User: A phenylalanine on a strand, near a helix and an acidic loop, marks this site on a bacterial nuclear transport factor 2 family protein. How does the starting nanobody meet it?

Target: MTRTEAFEKAWRLAMKGDFTLVDEIYHPDYKATDVTTGIEHNLADDKAVVSSFAEEVTIGPYKTLSESENSLQVHPFSRFKNKEIFNSGKTSITYKEGKIVTQTSTMEDLDYDPSEGQDWNWEDYE

Starting nanobody: QVQLQESGGGLVQAGGSLRLSCAASGNIDSIYGMGWYRQAPGKEREFVAAIGYLGKANYADSVKGRFTISRDNAKNTVYLQMNSLKPEDTAVYYCASIIRNYWGQGTQVTVSS

Computed backbone of the complex, before any changes:
């Protein structure tokens, strides 16, 4: 299982309310940083936020943008289920002792459906 | 562009209540979830509550049972009802869009003993 597949599997279960894999892949020293504001938040905050909107959003496939010994950058797509609103994300991850220790994310709106013309569809990820 | 404006902060005695409001304007069709964060002097900003567009709410452990987040989508407004306030709830409270990184300017809440 690649590190991208492990990250994706953990958060897909989390979107269904099961955080067991999230708890396994994150380092106790984990901190997330909001790139724009520089505000730090912890894993408990991330879980609460995801729990508030998990039923409203479909997360599409994760693509690996770059990878090194202790870093990973992934690119998820998302759709708001009851609206034609699409987003593209970029998440940069660092590892300590084989577990995620930092995570930074950016997000942008898309004015198009990223699944069109691709070999996947949103229903595959619901 | 989205603008968020908090209101409803103030001075209150311990045990009292306040209701904060966060009005959203601008390109509001791109807002999913909303949340409240707070920052006390000399401390890092911490999570308080989040609510999805469909109304599912989650809270930090320190405020569960005392605070209630709600939203009125017709008014593009999110509320934080704060009951049983304690001196440790004293902070600047910020409204934020979740995921999209829009932040309000903050409103001061001061709880006296």
């Amino acid at each position: 299982m690649t590190r991208t597949e492990a990250f994706e599997k953990a958060w897909r279960l989390a979107m269904k309310g099961d955080f067991t894999l999230v708890d396994e892949i994150y380092h106790p020293d984990y901190k997330a940083t909001d790139v724009t504001t520089g505000i730090e938040h912890n894993l408990a905050d991330d879980k609460a936020v995801v729990s508030s909107f998990a039923e409203e959003v479909t997360i599409g496939p994760y693509k690996t943008l770059s990878e090194s010994e202790n870093s990973l950058q992934v690119h998820p797509f998302s759709r708001f289920k009851n609206k034609e609103i699409f987003n593209s994300g970029k998440t940069s991850i660092t590892y300590k002792e084989g577990k995620i220790v930092t995570q930074t994310s950016t997000m942008e709106d898309l004015d198009y459906d990223p699944s069109e013309g691709q070999d996947w569809n949103w229903e595959d990820y619901e | 562009q989205v603008q968020l404006q908090e209101s409803g902060g103030g001075l209150v005695q311990a045990g009292g209540s306040l209701r904060l409001s966060c009005a959203a304007s601008g390109n509001i069709d791109s807002i999913y979830g909303m949340g409240w964060y707070r920052q006390a002097p000399g401390k890092e900003r911490e999570f308080v509550a989040a609510i999805g567009y469909l109304g599912k709410a989650n809270y930090a452990d320190s405020v569960k049972g005392r605070f209630t987040i709600s939203r009125d989508n017709a008014k593009n407004t999110v509320y934080l009802q704060m009951n049983s306030l304690k001196p440790e709830d004293t902070a600047v409270y910020y409204c934020a869009s979740i995921i999209r990184n829009y932040w309000g300017q903050g409103t001061q809440v001061t709880v006296s003993s």

Expert: All structures here are computed, as is every verdict on whether a swap helps, hurts or leaves binding alone; nothing is measured. Numbering runs sequentially along each chain, without an antibody scheme.

That phenylalanine, target Phe80, lies against the binder's Tyr32 in CDR1 and Tyr53 in CDR2. CDR2 also follows the target helix past Ser52 to the acidic Glu55 and Glu56. CDR3 reaches target Phe53 and Asp109, while the framework covers target Ile39, Ala48 and Val49. Each step is compared with the baseline, the best design so far.

User: What does Ser30→Val do in CDR1?

Expert: Predicted binding is essentially unchanged. Serine only grazes target Asp109, whereas valine rests against target Phe80 and Ile85. Hydrogen bonds from binder Ala50 and Asn58 to target Ser52 disappear, perhaps cancelling the gain. The swap is not kept.

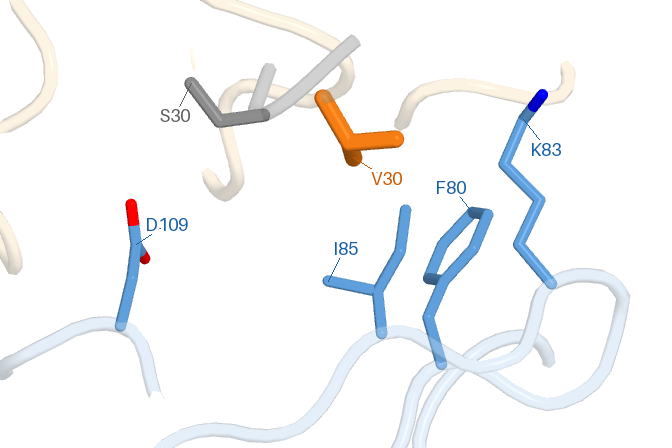
Ser30→Val, with the old side chain gray, the new one orange, and target Phe80, Lys83, Ile85 and Asp109 blue. Only one of the repeated predictions is pictured each time, with dashes for its possible hydrogen bonds; only those that persist from model to model count as bonds in the text.

User: And Gly52→Asp in CDR2?

Expert: It underperforms in silico. The glycine sits lightly against target Ser52 and Glu56, and aspartate brings a negative charge beside that glutamate. The pose shifts, and binder Ala50 and Leu54 lose backbone hydrogen bonds. Both repulsion and added bulk are plausible causes.

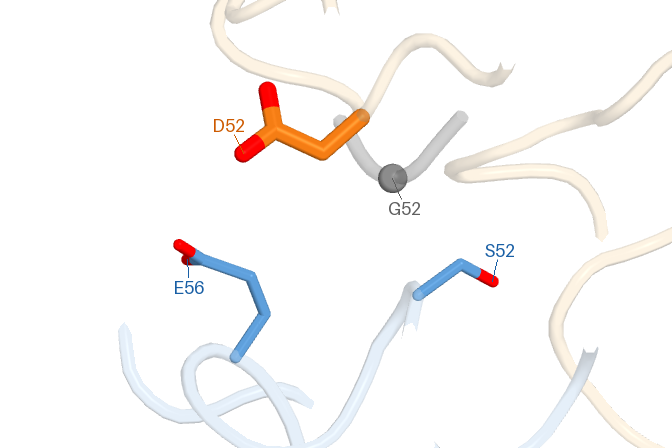
Gly52→Asp beside target Ser52 and Glu56.

User: How about Ile51→Asn/Asn58→Ser/Asn101→Tyr?

Expert: Predicted affinity decreases. Binder position 51 stays marginal, while Ser58 bonds to the backbone of target Ala48 instead of to target Ser52. In CDR3, Tyr101 gives up the asparagine's hydrogen bond to target Asp34. The lost polar contacts may matter, but no single swap can be blamed.

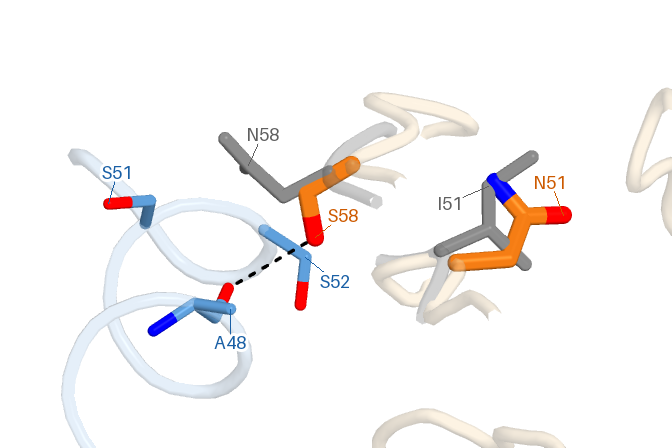
Asn58→Ser and Ile51→Asn with target Ala48, Ser51 and Ser52.

User: What comes of Tyr32→Ala/Gly52→Pro?

Expert: Predicted binding is reduced. Alanine still meets target Phe80 but trades target Ile85 for Glu56. Proline presses against target Ser52 and Glu56, and nearby binder Ala50 loses its hold on the helix. Filling the space beside the glycine may unsettle its neighbours.

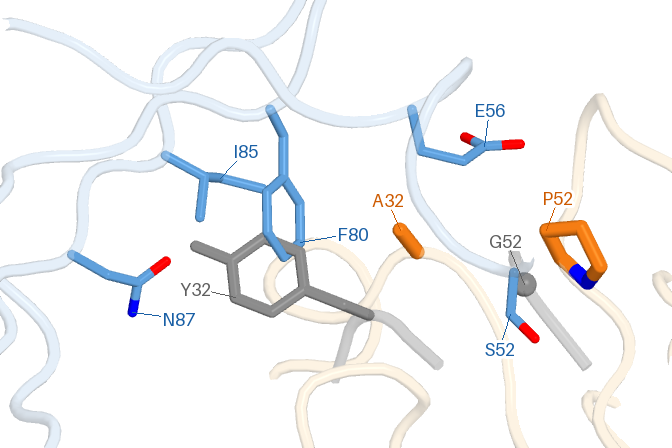
Tyr32→Ala/Gly52→Pro among target Ser52, Glu56, Phe80 and Ile85.

User: Within CDR2, what about Tyr53→Lys/Gly55→Ser?

Expert: Predicted affinity decreases sharply. The tyrosine lies against target Phe80 and Lys83 and hydrogen-bonds to the latter. Lysine keeps the backbone bond to target Glu56 but replaces the ring's contacts with a positive charge near Lys83, which probably repels it. Binder Ser55 finds no lasting partner.

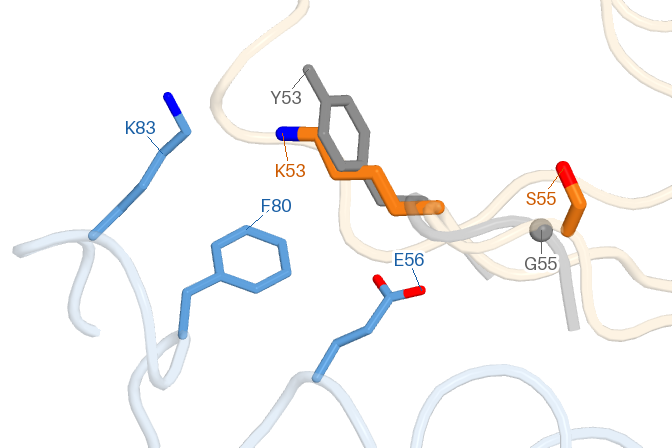
Tyr53→Lys/Gly55→Ser with target Glu56, Phe80 and Lys83.

User: And Lys56→Ser alone?

Expert: This step underperforms badly in silico. The CDR2 lysine forms a salt bridge with target Glu55, which a short, neutral serine cannot reproduce. The variant has no reliable modelled placement, so the missing charge pair is only a likely explanation.

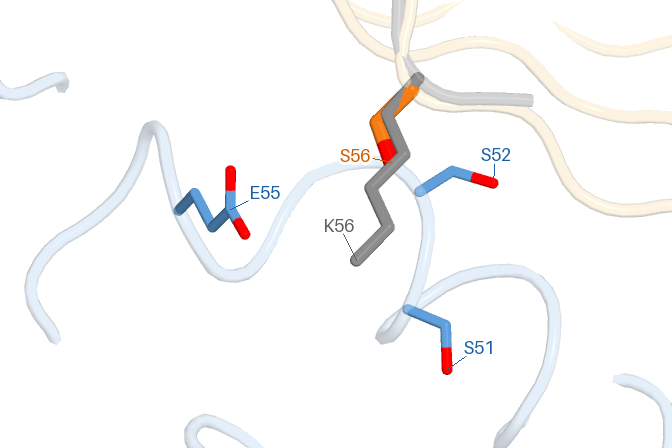
Lys56→Ser laid onto the baseline pose, near target Ser51, Ser52 and Glu55.

User: How does Leu54→Ala/Gly55→Ala/Ile98→Pro fare?

Expert: Predicted binding is reduced. Binder Ala54 retains the backbone bond to target Glu56 without leucine's packing, and Ala55 makes no stable contact. In CDR3, proline loses isoleucine's contact with target Val49. Hydrogen bonds to target Ser52 also vanish, so the cost may be spread over several places.

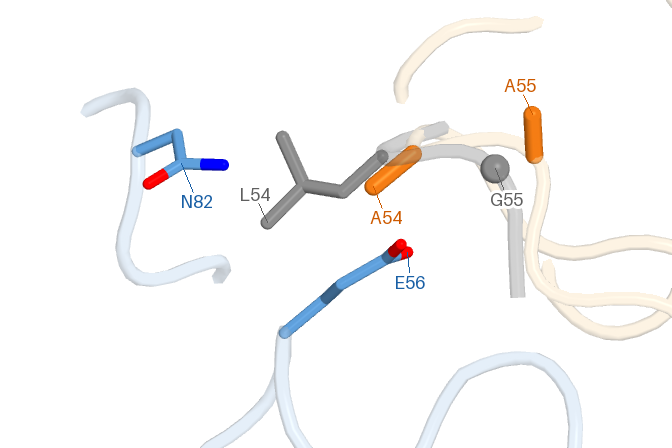
Leu54→Ala and Gly55→Ala near target Glu56 and Asn82.

User: What happens with Tyr53→Phe?

Expert: It performs about level with the baseline in silico and is not carried forward. Phenylalanine loses the hydrogen bond to target Lys83 and the contact with target Phe80, yet still leans on Lys83 and bonds through its backbone to target Glu56. The hydroxyl therefore looks dispensable.

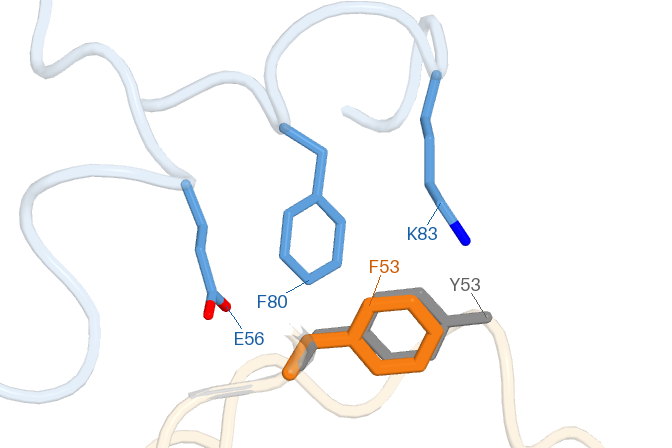
Tyr53→Phe beside target Glu56, Phe80 and Lys83.

User: And Arg100→Gly in CDR3?

Expert: Predicted affinity decreases. Arginine pairs with target Asp109, whereas glycine merely brushes target Met107. Losing the salt bridge is the simplest reading, though glycine may also loosen the loop.

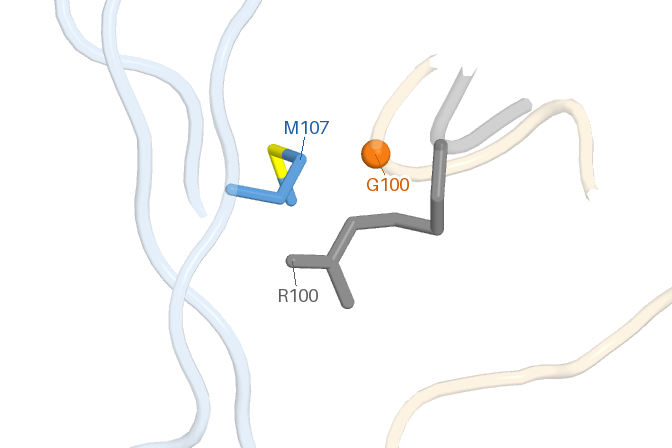
Arg100→Gly near target Met107, with the old binder laid onto the new pose.

User: What does Asp29→Tyr/Gly52→Asn give?

Expert: Predicted binding is greatly reduced. Binder Asp29 hardly reaches target Ile85, while tyrosine settles on target Phe80, but the whole nanobody sits differently. Binder Asn52 now meets target Ile39, away from the glycine's old neighbours, suggesting that the original arrangement cannot accommodate this pair.

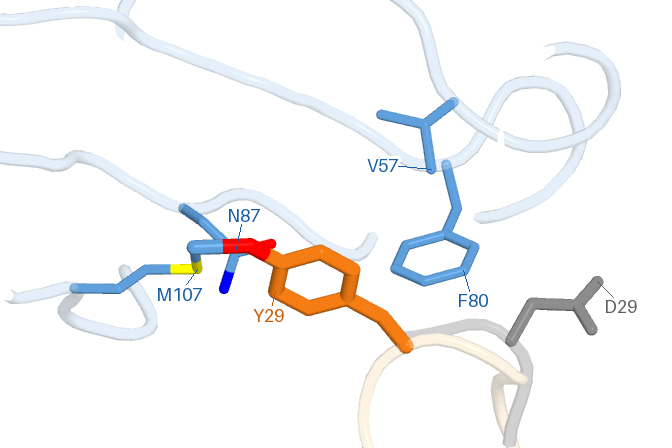
Asp29→Tyr with target Val57, Phe80, Asn87 and Met107, the old binder laid onto the new pose.

User: How about Ala50→Ser/Ile51→Asn?

Expert: The pair underperforms in silico. Serine hydrogen-bonds to target Ser52 but lacks alanine's packing on target Val49, a nonpolar surface that may suit a methyl better. Binder Asn51 has no steady partner. Elsewhere, binder Glu44 gains a salt bridge to target Lys31, while binder Arg100 loses its own to target Asp109.

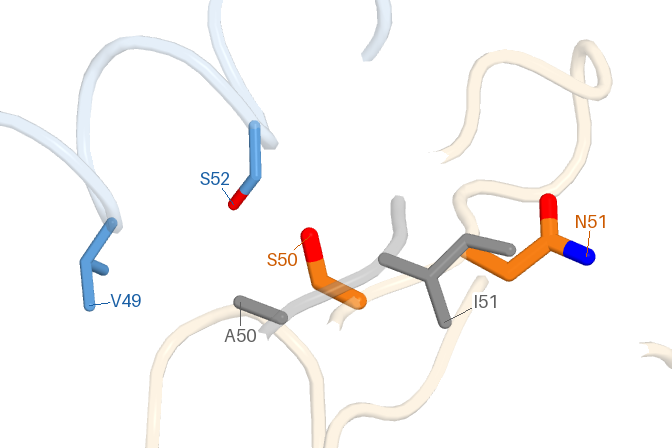
Ala50→Ser/Ile51→Asn by target Val49 and Ser52.

User: What about Asn58→Gly?

Expert: Predicted binding is improved, and this becomes the baseline. Glycine gives up asparagine's packing on target Ala48 and its hydrogen bond to target Ser52. The gains appear in the framework: binder Tyr37 meets target Ile39, and binder Arg45 forms a backbone-to-backbone hydrogen bond with target Glu40. Removing the side chain may let the framework settle against that strand.

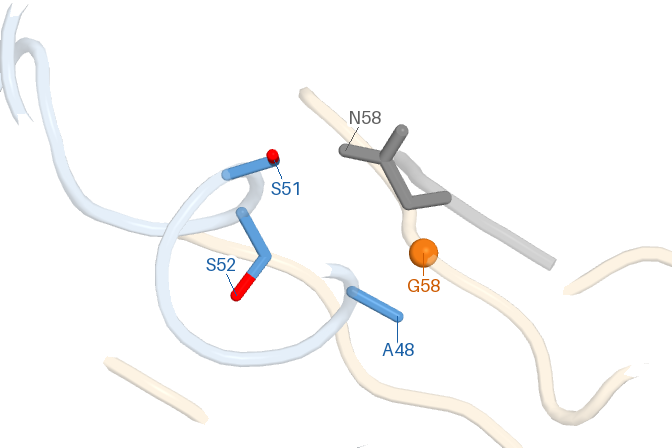
Asn58→Gly facing target Ala48, Ser51 and Ser52.

User: From there, what does Tyr32→Arg/Gly58→Ile/Ile99→Leu do?

Expert: Predicted affinity decreases steeply. Arginine keeps tyrosine's contact with target Phe80 but puts a like charge near target Lys83. Binder Ile58 pushes onto target Ser52, and in the shifted pose binder Phe47 and Ala50 leave target Val49. Leucine meets target Phe53 and Phe80 just as isoleucine does, so the other swaps seem likelier causes.

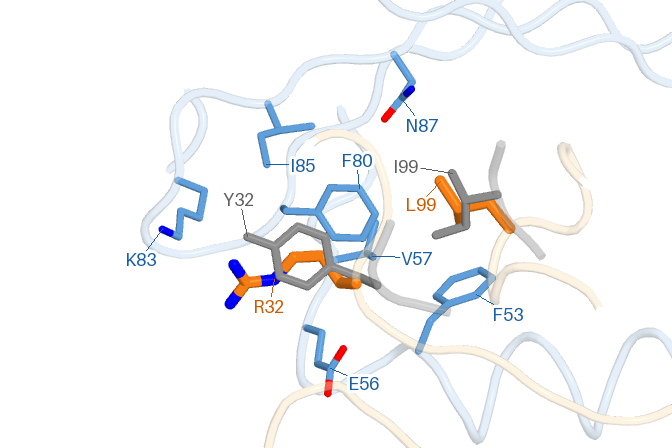
Tyr32→Arg and Ile99→Leu amid target Phe53, Phe80, Lys83 and Ile85.

User: And Tyr32→Arg/Gly52→Tyr?

Expert: It underperforms by a wide margin in silico. In the baseline, binder Tyr32 lies against target Phe80, Lys83 and Ile85, and binder Gly52 bonds backbone to backbone with target Ser52. A bulky ring could block that close approach, and arginine could repel Lys83, but the variant's pose is too uncertain to tell.

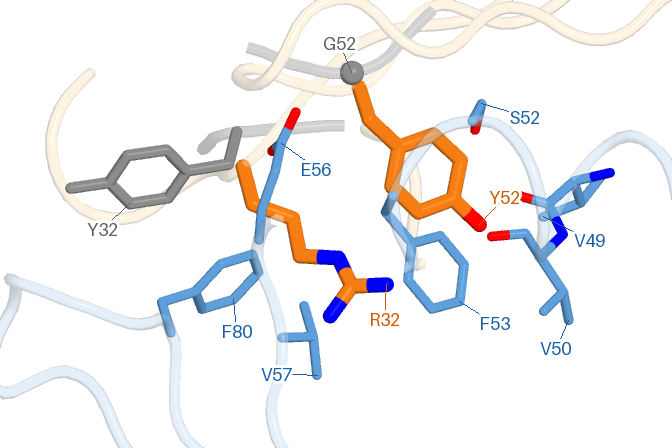
Tyr32→Arg/Gly52→Tyr laid onto the baseline pose, with target Ser52, Phe53, Glu56 and Phe80.

User: What does Gly58→Leu do by itself?

Expert: Predicted binding is strongly reduced. Where glycine skims the helix, leucine lodges against target Ser51 and Ser52. The nanobody shifts, and its Tyr37 and Glu44 lose their packing on target Ile39 and Glu40. This supports the idea that bulk here keeps the framework from seating.

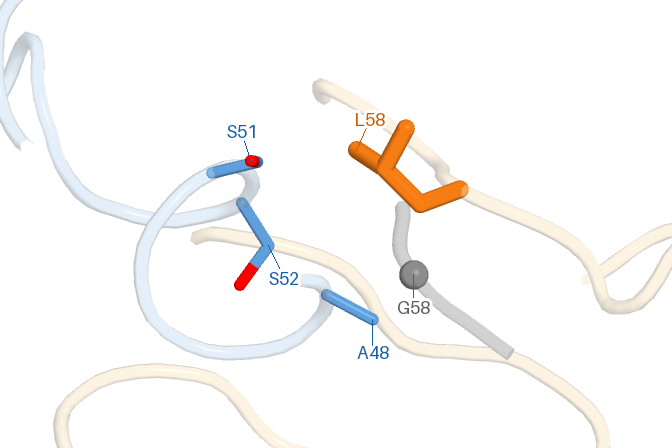
Gly58→Leu against target Ala48, Ser51 and Ser52.

User: How does Tyr32→Ser/Gly33→Ala fare in CDR1?

Expert: It outperforms the baseline in silico and replaces it. Serine stays on target Phe80 and exchanges tyrosine's other packing for a hydrogen bond to target Glu56. Alanine lightly approaches target Ser52, Phe53 and Glu56, where glycine has no stable contact. Binder Arg100 also reaches Phe80, perhaps using room the ring vacates. The credit belongs to the pair.

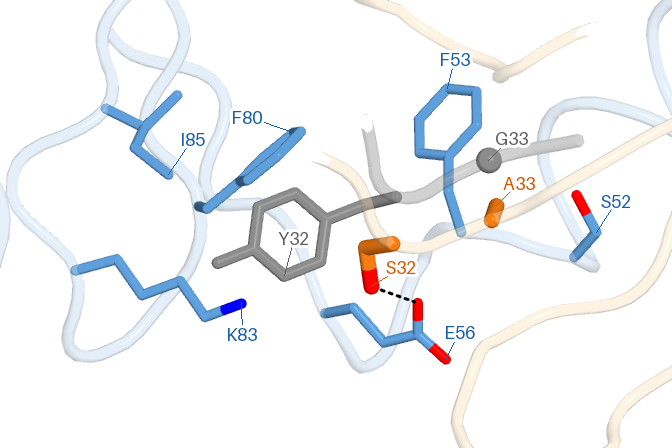
Tyr32→Ser/Gly33→Ala with target Ser52, Phe53, Glu56 and Phe80.

User: What about Ile31→Val/Gly52→Lys/Arg100→Phe?

Expert: There is a large decrease in predicted affinity, and no trustworthy pose emerges. Binder Ile31 is peripheral in the baseline, but Gly52 bonds to the backbone of target Ser52, and Arg100 pairs with target Asp109. Lysine may crowd the helix, and phenylalanine cannot form a salt bridge, though the effects are not separable.

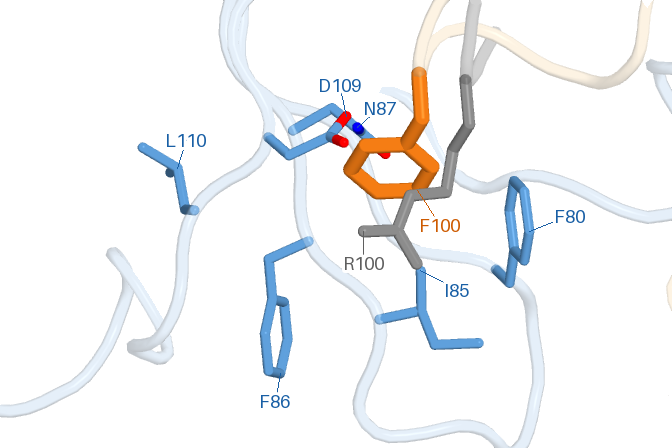
Arg100→Phe laid onto the baseline pose, near target Phe80, Ile85 and Asp109.

User: And Ile28→Thr/Ser30→Asp/Ile99→Leu?

Expert: Predicted affinity increases, and all three swaps are kept. Binder Thr28 comes just within reach of target Lys83, and Asp30, like the serine, only skirts target Ile85. Leucine keeps isoleucine's hydrophobic partners, target Phe53, Val57 and Phe80, while dropping Asn87. These small changes do not clearly explain the gain. It may come from better seating: binder Ala33 meets target Phe80, Ala50 returns to target Val49, and Arg45 regains its backbone bond with target Glu40.

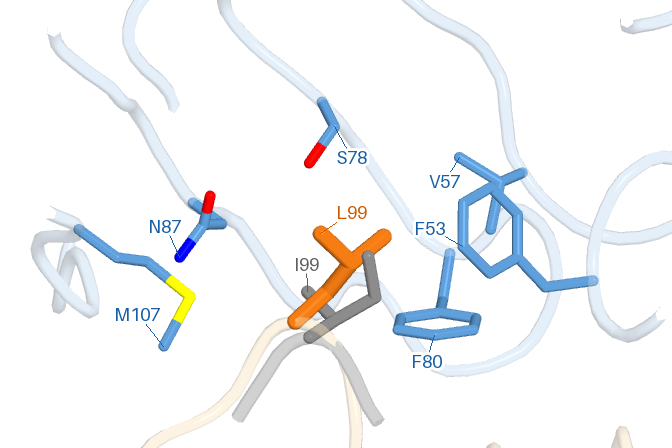
Ile99→Leu among target Phe53, Val57, Phe80 and Asn87.

User: Which design comes out best overall?

Expert: The one carrying Ile28→Thr/Ser30→Asp/Tyr32→Ser/Gly33→Ala/Asn58→Gly/Ile99→Leu. It far outperforms the start in silico, with a confidently predicted interface.

Its sequence: QVQLQESGGGLVQAGGSLRLSCAASGNTDDISAMGWYRQAPGKEREFVAAIGYLGKAGYADSVKGRFTISRDNAKNTVYLQMNSLKPEDTAVYYCASILRNYWGQGTQVTVSS

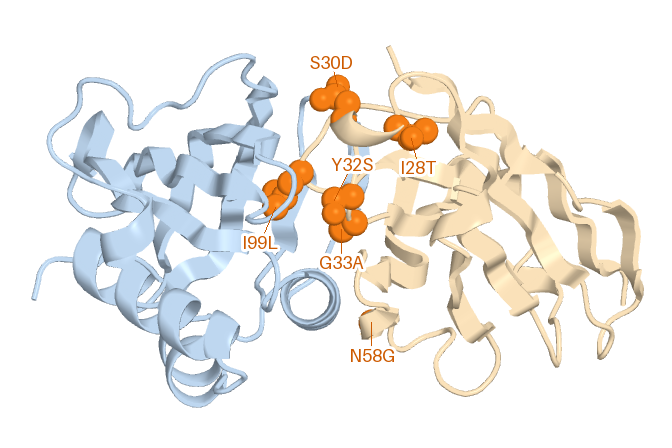
The final complex, with the target pale blue, the binder pale orange and side chains that differ from the start as orange spheres.

User: So what does this target want from a binder?

Expert: The predictions favor a close fit along the target helix, with glycine at binder positions 52 and 58. Every variant replacing Gly52 underperforms in silico, although only aspartate is tested alone. Around target Phe80, they favor the small binder pair Ser32 and Ala33, plus an aliphatic residue at 99 that also covers target Phe53 and Val57. Binder Phe47 and Ala50 supply nonpolar cover for target Val49, while framework Tyr37, Arg45 and Trp103 surround target Ile39.

They also favor keeping binder Arg100 opposite target Asp109, and an aromatic ring at binder position 53 against target Lys83. Binder Lys56 looks worth retaining, though in the final model it rests on target Ser51 and Ser52 rather than pairing with Glu55.

The things to avoid, by these predictions, are bulk at binder positions 52 and 58, positive charge beside target Lys83 and negative charge beside target Glu56. A new local contact appears to be worth little if it unseats the rest of the nanobody.